# Reshaping a nanobody interface with a TolC family protein

The starting design is a nanobody (VHH) set against helices of a TolC family protein from *Francisella tularensis*. All structures and binding outcomes here are computed, and none has been tested by experiment.

Target sequence: IYAKDEQTIITDTITAYFELLRAEQALKFQFANEAWNKKLYLTQKYQYNSGMVSYADFKTTAAQYRQAIADRVNAQRNFINAK

Starting nanobody: QVQLVESGGGLVQAGDSLRLSCAASGRTFSDYLMGWFRQALGKEREFVAVISWSDGYTYYTDSVKGRFTISRDNAKNTVYLQMNSLKPEDTAVYYCARLKPSYGGKFNSESSYHYWGQGTQVTVSS

Modelled complex:
Amino acid sequence: IYAKDEQTIITDTITAYFELLRAEQALKFQFANEAWNKKLYLTQKYQYNSGMVSYADFKTTAAQYRQAIADRVNAQRNFINAK
Amino acid sequence: QVQLVESGGGLVQAGDSLRLSCAASGRTFSDYLMGWFRQALGKEREFVAVISWSDGYTYYTDSVKGRFTISRDNAKNTVYLQMNSLKPEDTAVYYCARLKPSYGGKFNSESSYHYWGQGTQVTVSS
Repeated sequence: IYAKDEQTIITDTITAYFELLRAEQALKFQFANEAWNKKLYLTQKYQYNSGMVSYADFKTTAAQYRQAIADRVNAQRNFINAK
Repeated sequence: QVQLVESGGGLVQAGDSLRLSCAASGRTFSDYLMGWFRQALGKEREFVAVISWSDGYTYYTDSVKGRFTISRDNAKNTVYLQMNSLKPEDTAVYYCARLKPSYGGKFNSESSYHYWGQGTQVTVSS
């Protein structure tokens, strides 16, 4: 009975550790992805203001940057919850 | 019109190294991401590494970090993947891909890439 409880605690701890590692890696990726989409957005904003790119193309890039921010916020929350 | 041609695949032993090349045509700008993906038999295609043409920023999936190095030669319009300490689980068809700036998205998602090479087989025997 005691050994069974200890084995369950060890298994749960190992599972929680791997979930934390996964959440950390997901968060690192989302920061990198947000930074890339931000760079793309700023470039396209300048090009749109200069008449070099359509509103539709700029709107699409802006939406993708907003989505990258939302994805990073979600990954940050997931990482905090896995701690 | 963009063409990507991979080369450098082959059969090697575990622990060996290989260098893959991806020659790109029609390169006119430095804002593109160039990535490597791989697909093992019976599995989904997965992200390996990416390099930013403009500033050389790189990102790697965890399973290859420290063993693989992505690099570029702008004069030759070529991206390389140096694969060291190869393992049997690295066996796959390796694909080169290009993400245009106007499409954005998640750079580790194959759906964000619109230009793909034909692939080159890498087989690592134990």

Numbering is sequential along each chain, without an antibody scheme. In CDR3, F107 rests against target F29, A32, N33 and W36, with a backbone hydrogen bond to N33. Its neighbours K106 and N108 also cover target F29, K106 forms a salt bridge with target D71, and the G105 backbone bonds to target N37. CDR1 places L33 on target W36. In CDR2, Y59 lies against target F29 and A32, while D55 pairs with target K39. Framework D62 hydrogen-bonds to target Q25.

Each step makes substitutions in the baseline, the best nanobody so far, and is compared with it.

## 1. S54G/S102R/F107W

S54 grazes target K39, S102 lightly touches target L40, Q44 and T61, and F107 occupies the target patch from F29 to W36. Predicted binding is far weaker, and the baseline stays. The variant cannot be placed reliably. Tryptophan may be too bulky at 107, although the other substitutions could also be responsible.

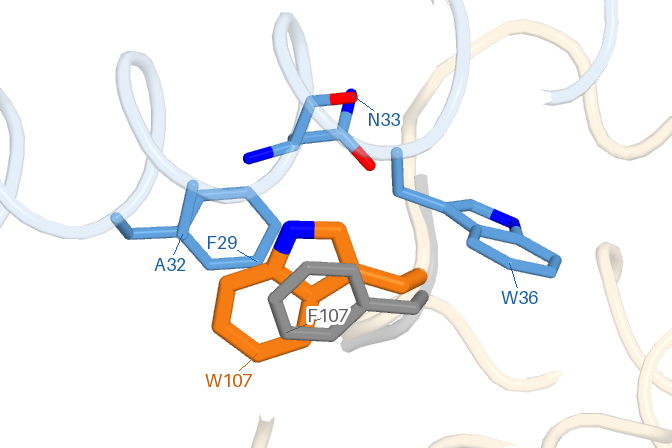
F107W is overlaid on the earlier pose beside target F29, A32, N33 and W36, with the old side chain gray, the new one orange and the target blue. In every panel, a dashed line is a polar contact in that particular model; the text counts only contacts that most of the models share.

## 2. Y103G/G104F

Y103 skims target Q64, while G104 makes slight contact with target N37, L40 and Q64. The modelled interaction gets much weaker, so the pair is dropped. No dependable pose emerges, and the contacts do not explain the loss.

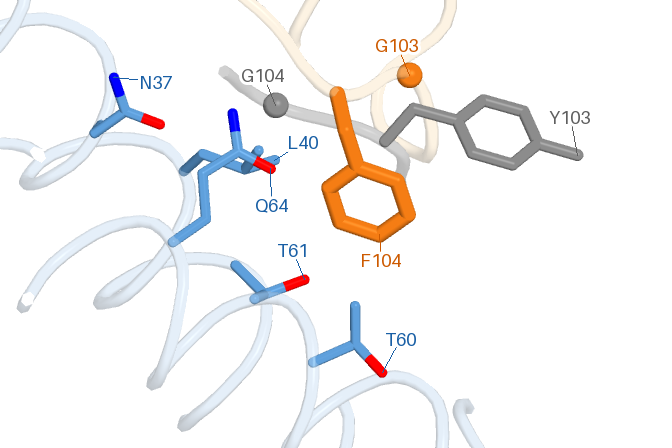
Y103G/G104F is shown with target N37, L40, T60, T61 and Q64.

## 3. Y57S/G104R/S109G

Y57 brushes target A32, G104 sits by target N37, L40 and Q64, and S109 has no persistent contact. This variant is discarded because predicted binding is far weaker. Its placement is uncertain. A long, charged arginine may be unwelcome beside target L40, but its effect is not isolated.

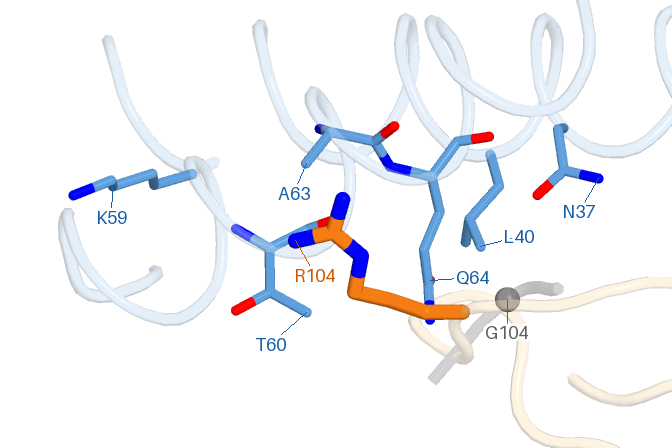
G104R is overlaid on the earlier pose near target N37, L40, T60 and Q64.

## 4. S30T/Y57F/Y59W

S30 has no regular partner, and Y57 only brushes target A32. Y59 lies against target F29 and A32 and hydrogen-bonds to the F29 backbone. Predicted binding is stronger, and all three substitutions enter the baseline.

F57 now sits firmly on target A32, and W59 gives up the hydrogen bond but spans target K28, F29 and A32. T30 remains unengaged. Elsewhere, S102 settles against target D57, and D62 loses target Q25. Broader nonpolar coverage of the helix plausibly outweighs the lost polar contacts, though no single substitution can be credited.

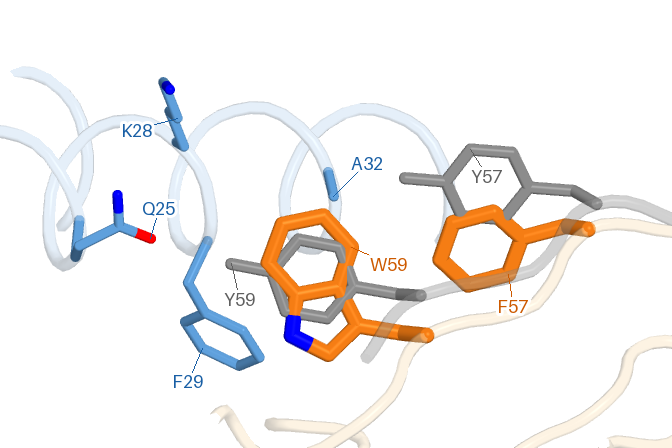
Y57F/Y59W is shown with target Q25, K28, F29 and A32.

## 5. Y32L/Y103G

Y32 in CDR1 makes no lasting contact, and Y103 skims target T60 and Q64. The modelled interaction gets stronger, making this the new baseline.

L32 also lacks a partner, but the G103 backbone takes over a hydrogen bond to target T61 from S102, and the G105 backbone gains one to target N33. Glycine's flexibility may let CDR3 fit the helices more closely, although an indirect contribution from L32 is possible.

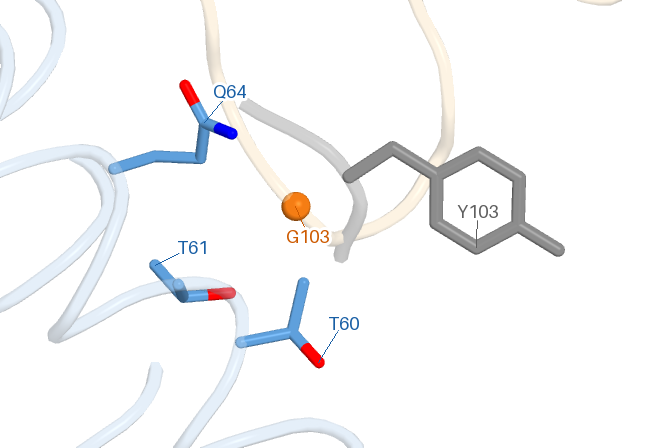
Y103G is shown with target T60, T61 and Q64.

## 6. L33I/G103Y/G105T

L33 leans on target W36. The G103 backbone bonds to target T61, and that of G105 to target N33 and N37. With these substitutions predicted binding is much weaker, and the baseline stands. No reliable pose remains. One possibility is that β-branched threonine cannot adopt the backbone shape behind the G105 bonds.

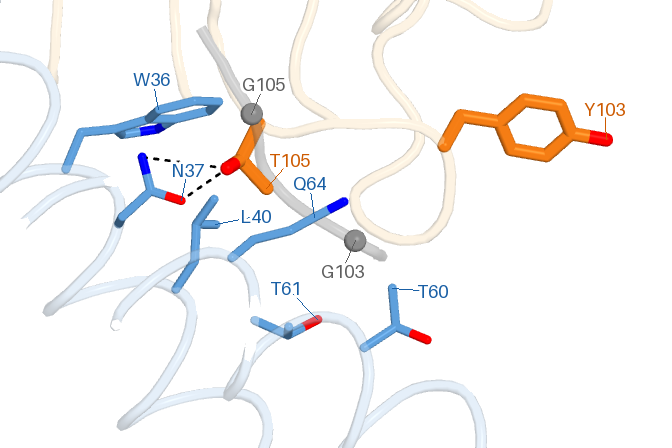
G103Y/G105T is shown with target W36, N37, L40, T61 and Q64.

## 7. S102A/N108H

S102 now lightly touches target Q44, D57 and T61, while N108 rests on target F29. The modelled interaction gets far weaker, and neither substitution is kept. The variant has no trustworthy placement. Either losing the serine hydroxyl among polar neighbours or crowding target F29 with histidine could be the cause.

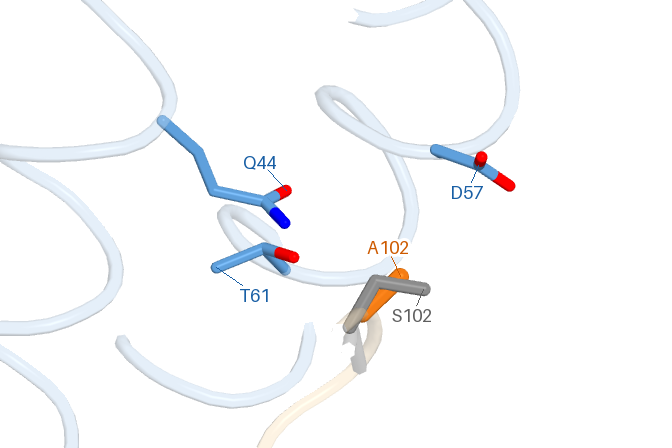
S102A is shown with target Q44, D57 and T61.

## 8. W59Y/G104S/N108D

W59 spans target K28, F29 and A32, G104 grazes target W36, N37, L40 and Q64, and N108 meets target F29. Predicted binding is much weaker, leaving the baseline in place.

Y59 recovers its bond to the target F29 backbone but loses K28. S104 only skims target Q64, D108 stays on target F29, and G103 loses its bond to target T61. Reduced coverage, a shifted loop and a negative charge beside an aromatic ring may all contribute.

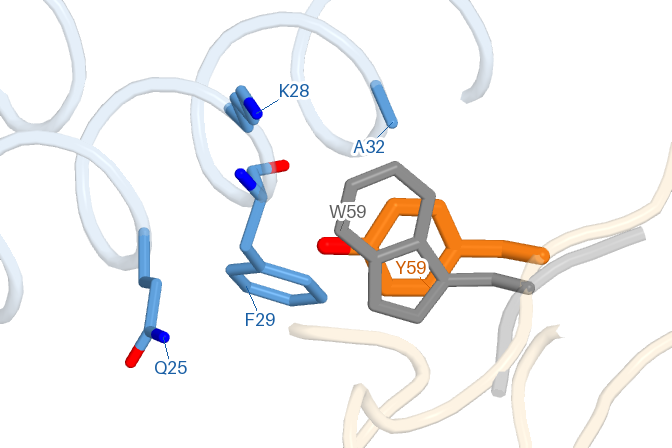
W59Y is shown with target Q25, K28, F29 and A32.

## 9. L99V/G103D

L99 lies against target W36, and the G103 backbone bonds to target T61. Predicted binding is essentially unchanged, so the baseline is retained.

V99 still reaches target W36. D103 only brushes target T60, T61 and Q64, but the S102 backbone resumes the bond to T61. This exchange may compensate, suggesting that glycine is not essential at 103.

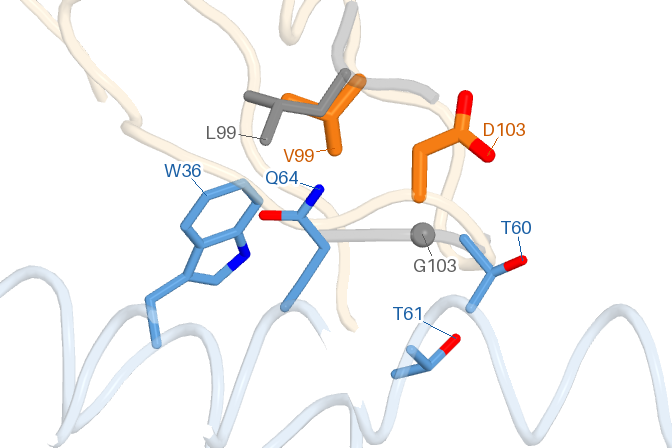
L99V/G103D is shown with target W36, T60, T61 and Q64.

## 10. L33E/P101L/G104H

L33 contacts target W36, the P101 backbone bonds to target Q44, and G104 lies loosely by target W36, N37, L40 and Q64. The modelled interaction gets weaker, and the variant is set aside.

L101 preserves the backbone bond, while H104 presses against target W36 and L40 and hydrogen-bonds to N37. However, E33 scarcely reaches target W36 and L40, and G105 loses its bond to target N33. These losses, with a carboxylate now beside nonpolar residues, may outweigh the histidine's contacts.

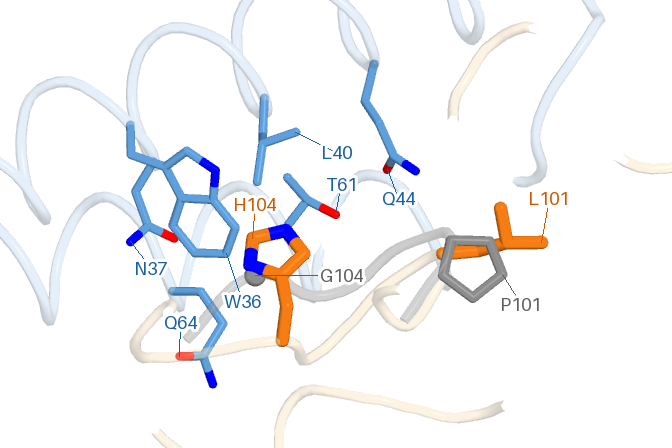
P101L/G104H is shown with target W36, N37, L40 and Q44.

## 11. F107R

F107 covers target F29, A32, N33 and W36, with its backbone bonded to N33. This substitution alone makes predicted binding far weaker and is rejected. No credible pose is found, probably because flexible, charged arginine is a poor replacement for a ring on this largely nonpolar patch.

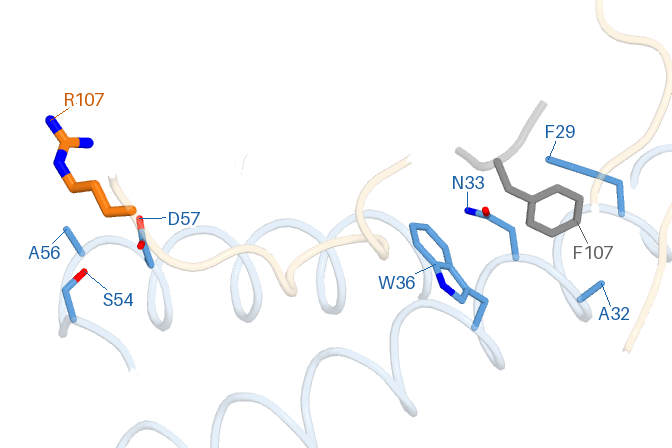
F107R is overlaid on the earlier pose near target F29, A32, N33 and W36.

## 12. G104F

G104, lacking a side chain, only grazes target W36, N37, L40 and Q64. Predicted binding is stronger, and F104 joins the baseline.

The ring lies against target W36, N37 and L40. Binder S52 and F57 also engage target W36, while L99 releases it. Burial of this hydrophobic surface is the likely benefit. Yet G103 and F104 together fare badly in step 2, so their value apparently depends on one or more of the substitutions since adopted in CDR1 and CDR2.

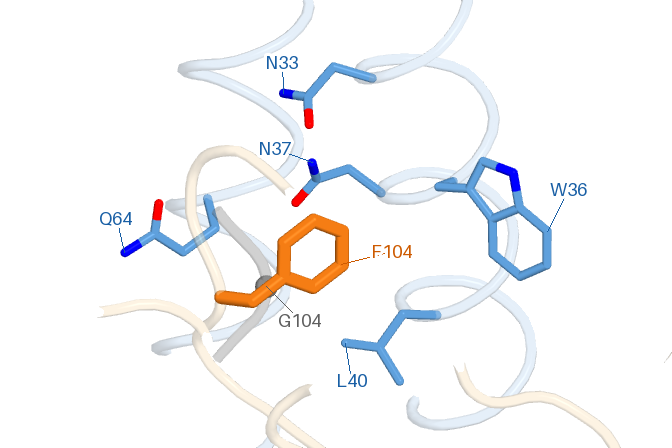
G104F is shown with target N33, W36, N37, L40 and Q64.

## 13. F57K/K100I/F104E

F57 covers target A32 and W36, K100 brushes target L40, and F104 covers target W36, N37 and L40. The modelled interaction gets much weaker, and the baseline holds. The variant cannot be positioned with confidence. Exchanging two rings around target W36 for charged groups plausibly removes important hydrophobic contact.

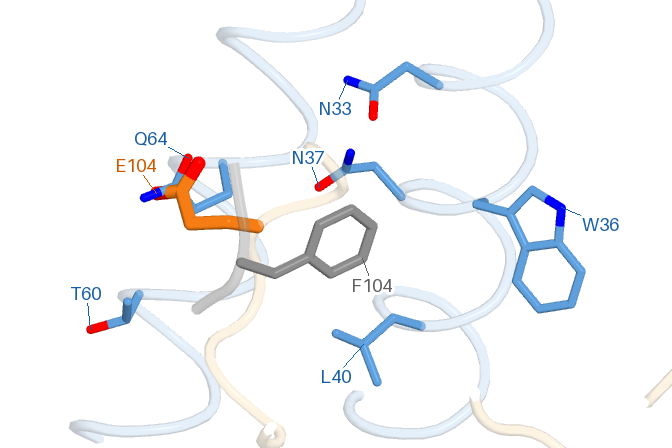
F104E is overlaid on the earlier pose near target N33, W36, N37 and L40.

## 14. D31E

D31 in CDR1 has no consistent target contact. Predicted binding stays about the same, and the substitution is not carried forward. The longer glutamate just reaches target W36, apparently too lightly to matter.

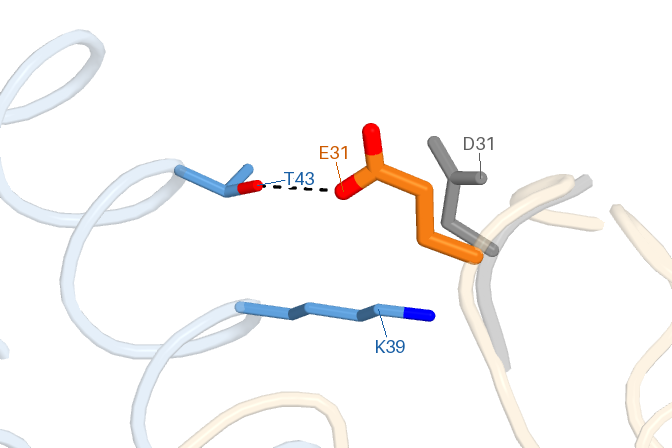
D31E is shown with target K39 and T43.

## 15. F107L

F107 now rests on target F29, A32 and N33, keeping its backbone bond to N33. The modelled interaction gets far weaker, so phenylalanine stays. The variant has no dependable pose. Since leucine is also hydrophobic, the site probably needs the size and flat shape of the phenyl ring.

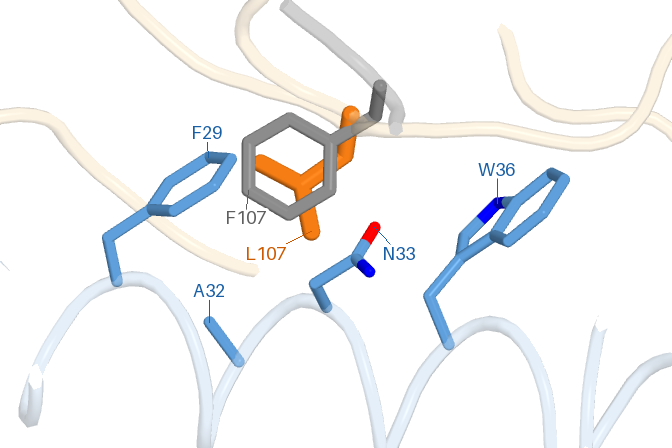
F107L is shown with target F29, A32, N33 and W36.

## 16. W59K/G103S/K106Y

W59 spans target K28, F29 and A32, G103 bonds to target T61, and K106 lies along target F29 and N33. Predicted binding is much weaker, and the substitutions are dropped. Without a reliable pose the cause is uncertain, but lysine at 59 removes a broad ring and could be repelled by target K28.

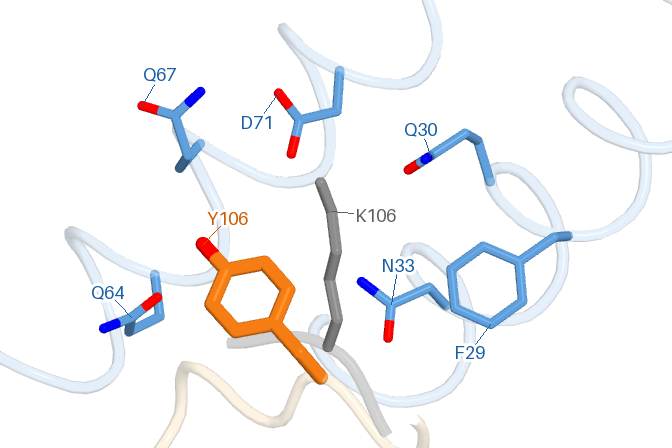
K106Y is overlaid on the earlier pose near target F29, Q30, N33 and D71.

## What this target wants from a binder

The best design is that of step 12, carrying S30T/Y32L/Y57F/Y59W/Y103G/G104F. Its predicted binding is far stronger than the starting design's, although the interface is modelled with only moderate confidence.

Final nanobody: QVQLVESGGGLVQAGDSLRLSCAASGRTFTDLLMGWFRQALGKEREFVAVISWSDGFTWYTDSVKGRFTISRDNAKNTVYLQMNSLKPEDTAVYYCARLKPSGFGKFNSESSYHYWGQGTQVTVSS

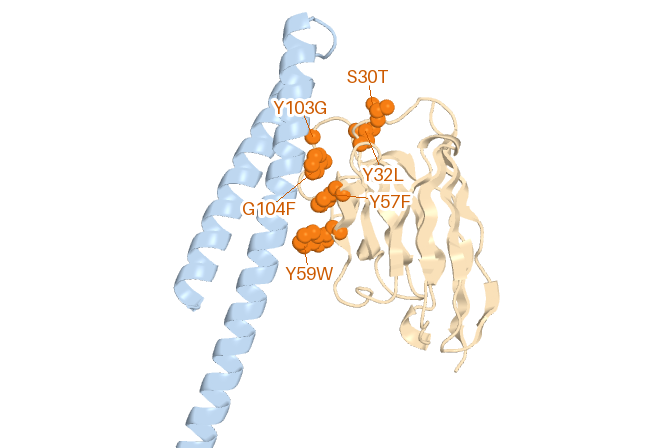
The final complex shows the target in pale blue and the binder in pale orange, with side chains that differ from the start as orange spheres.

The predictions favor aromatic coverage of the target's helical face from K28 to L40. The clearest evidence is for binder F107, on target F29, A32 and N33, and for F104, on target W36, N37 and L40, though F104 helps only in the later background. F57 and W59 extend this coverage, and nonpolar L33 adjoins target W36.

Around these contacts, the favored design keeps acidic D55 opposite target K39, K106 and N108 against target F29, and CDR3 backbone bonds from P101, G103 and G105 to target Q44, T61, N33 and N37. Glycine appears to suit 103 and 105, although aspartate at 103 is tolerated alongside L99V.

The predictions disfavor arginine or leucine at 107. Less certainly, because the substitutions come in groups, they also disfavor tryptophan at 107, charges at binder positions 33, 57, 59 and 104, and replacement of G105 or N108.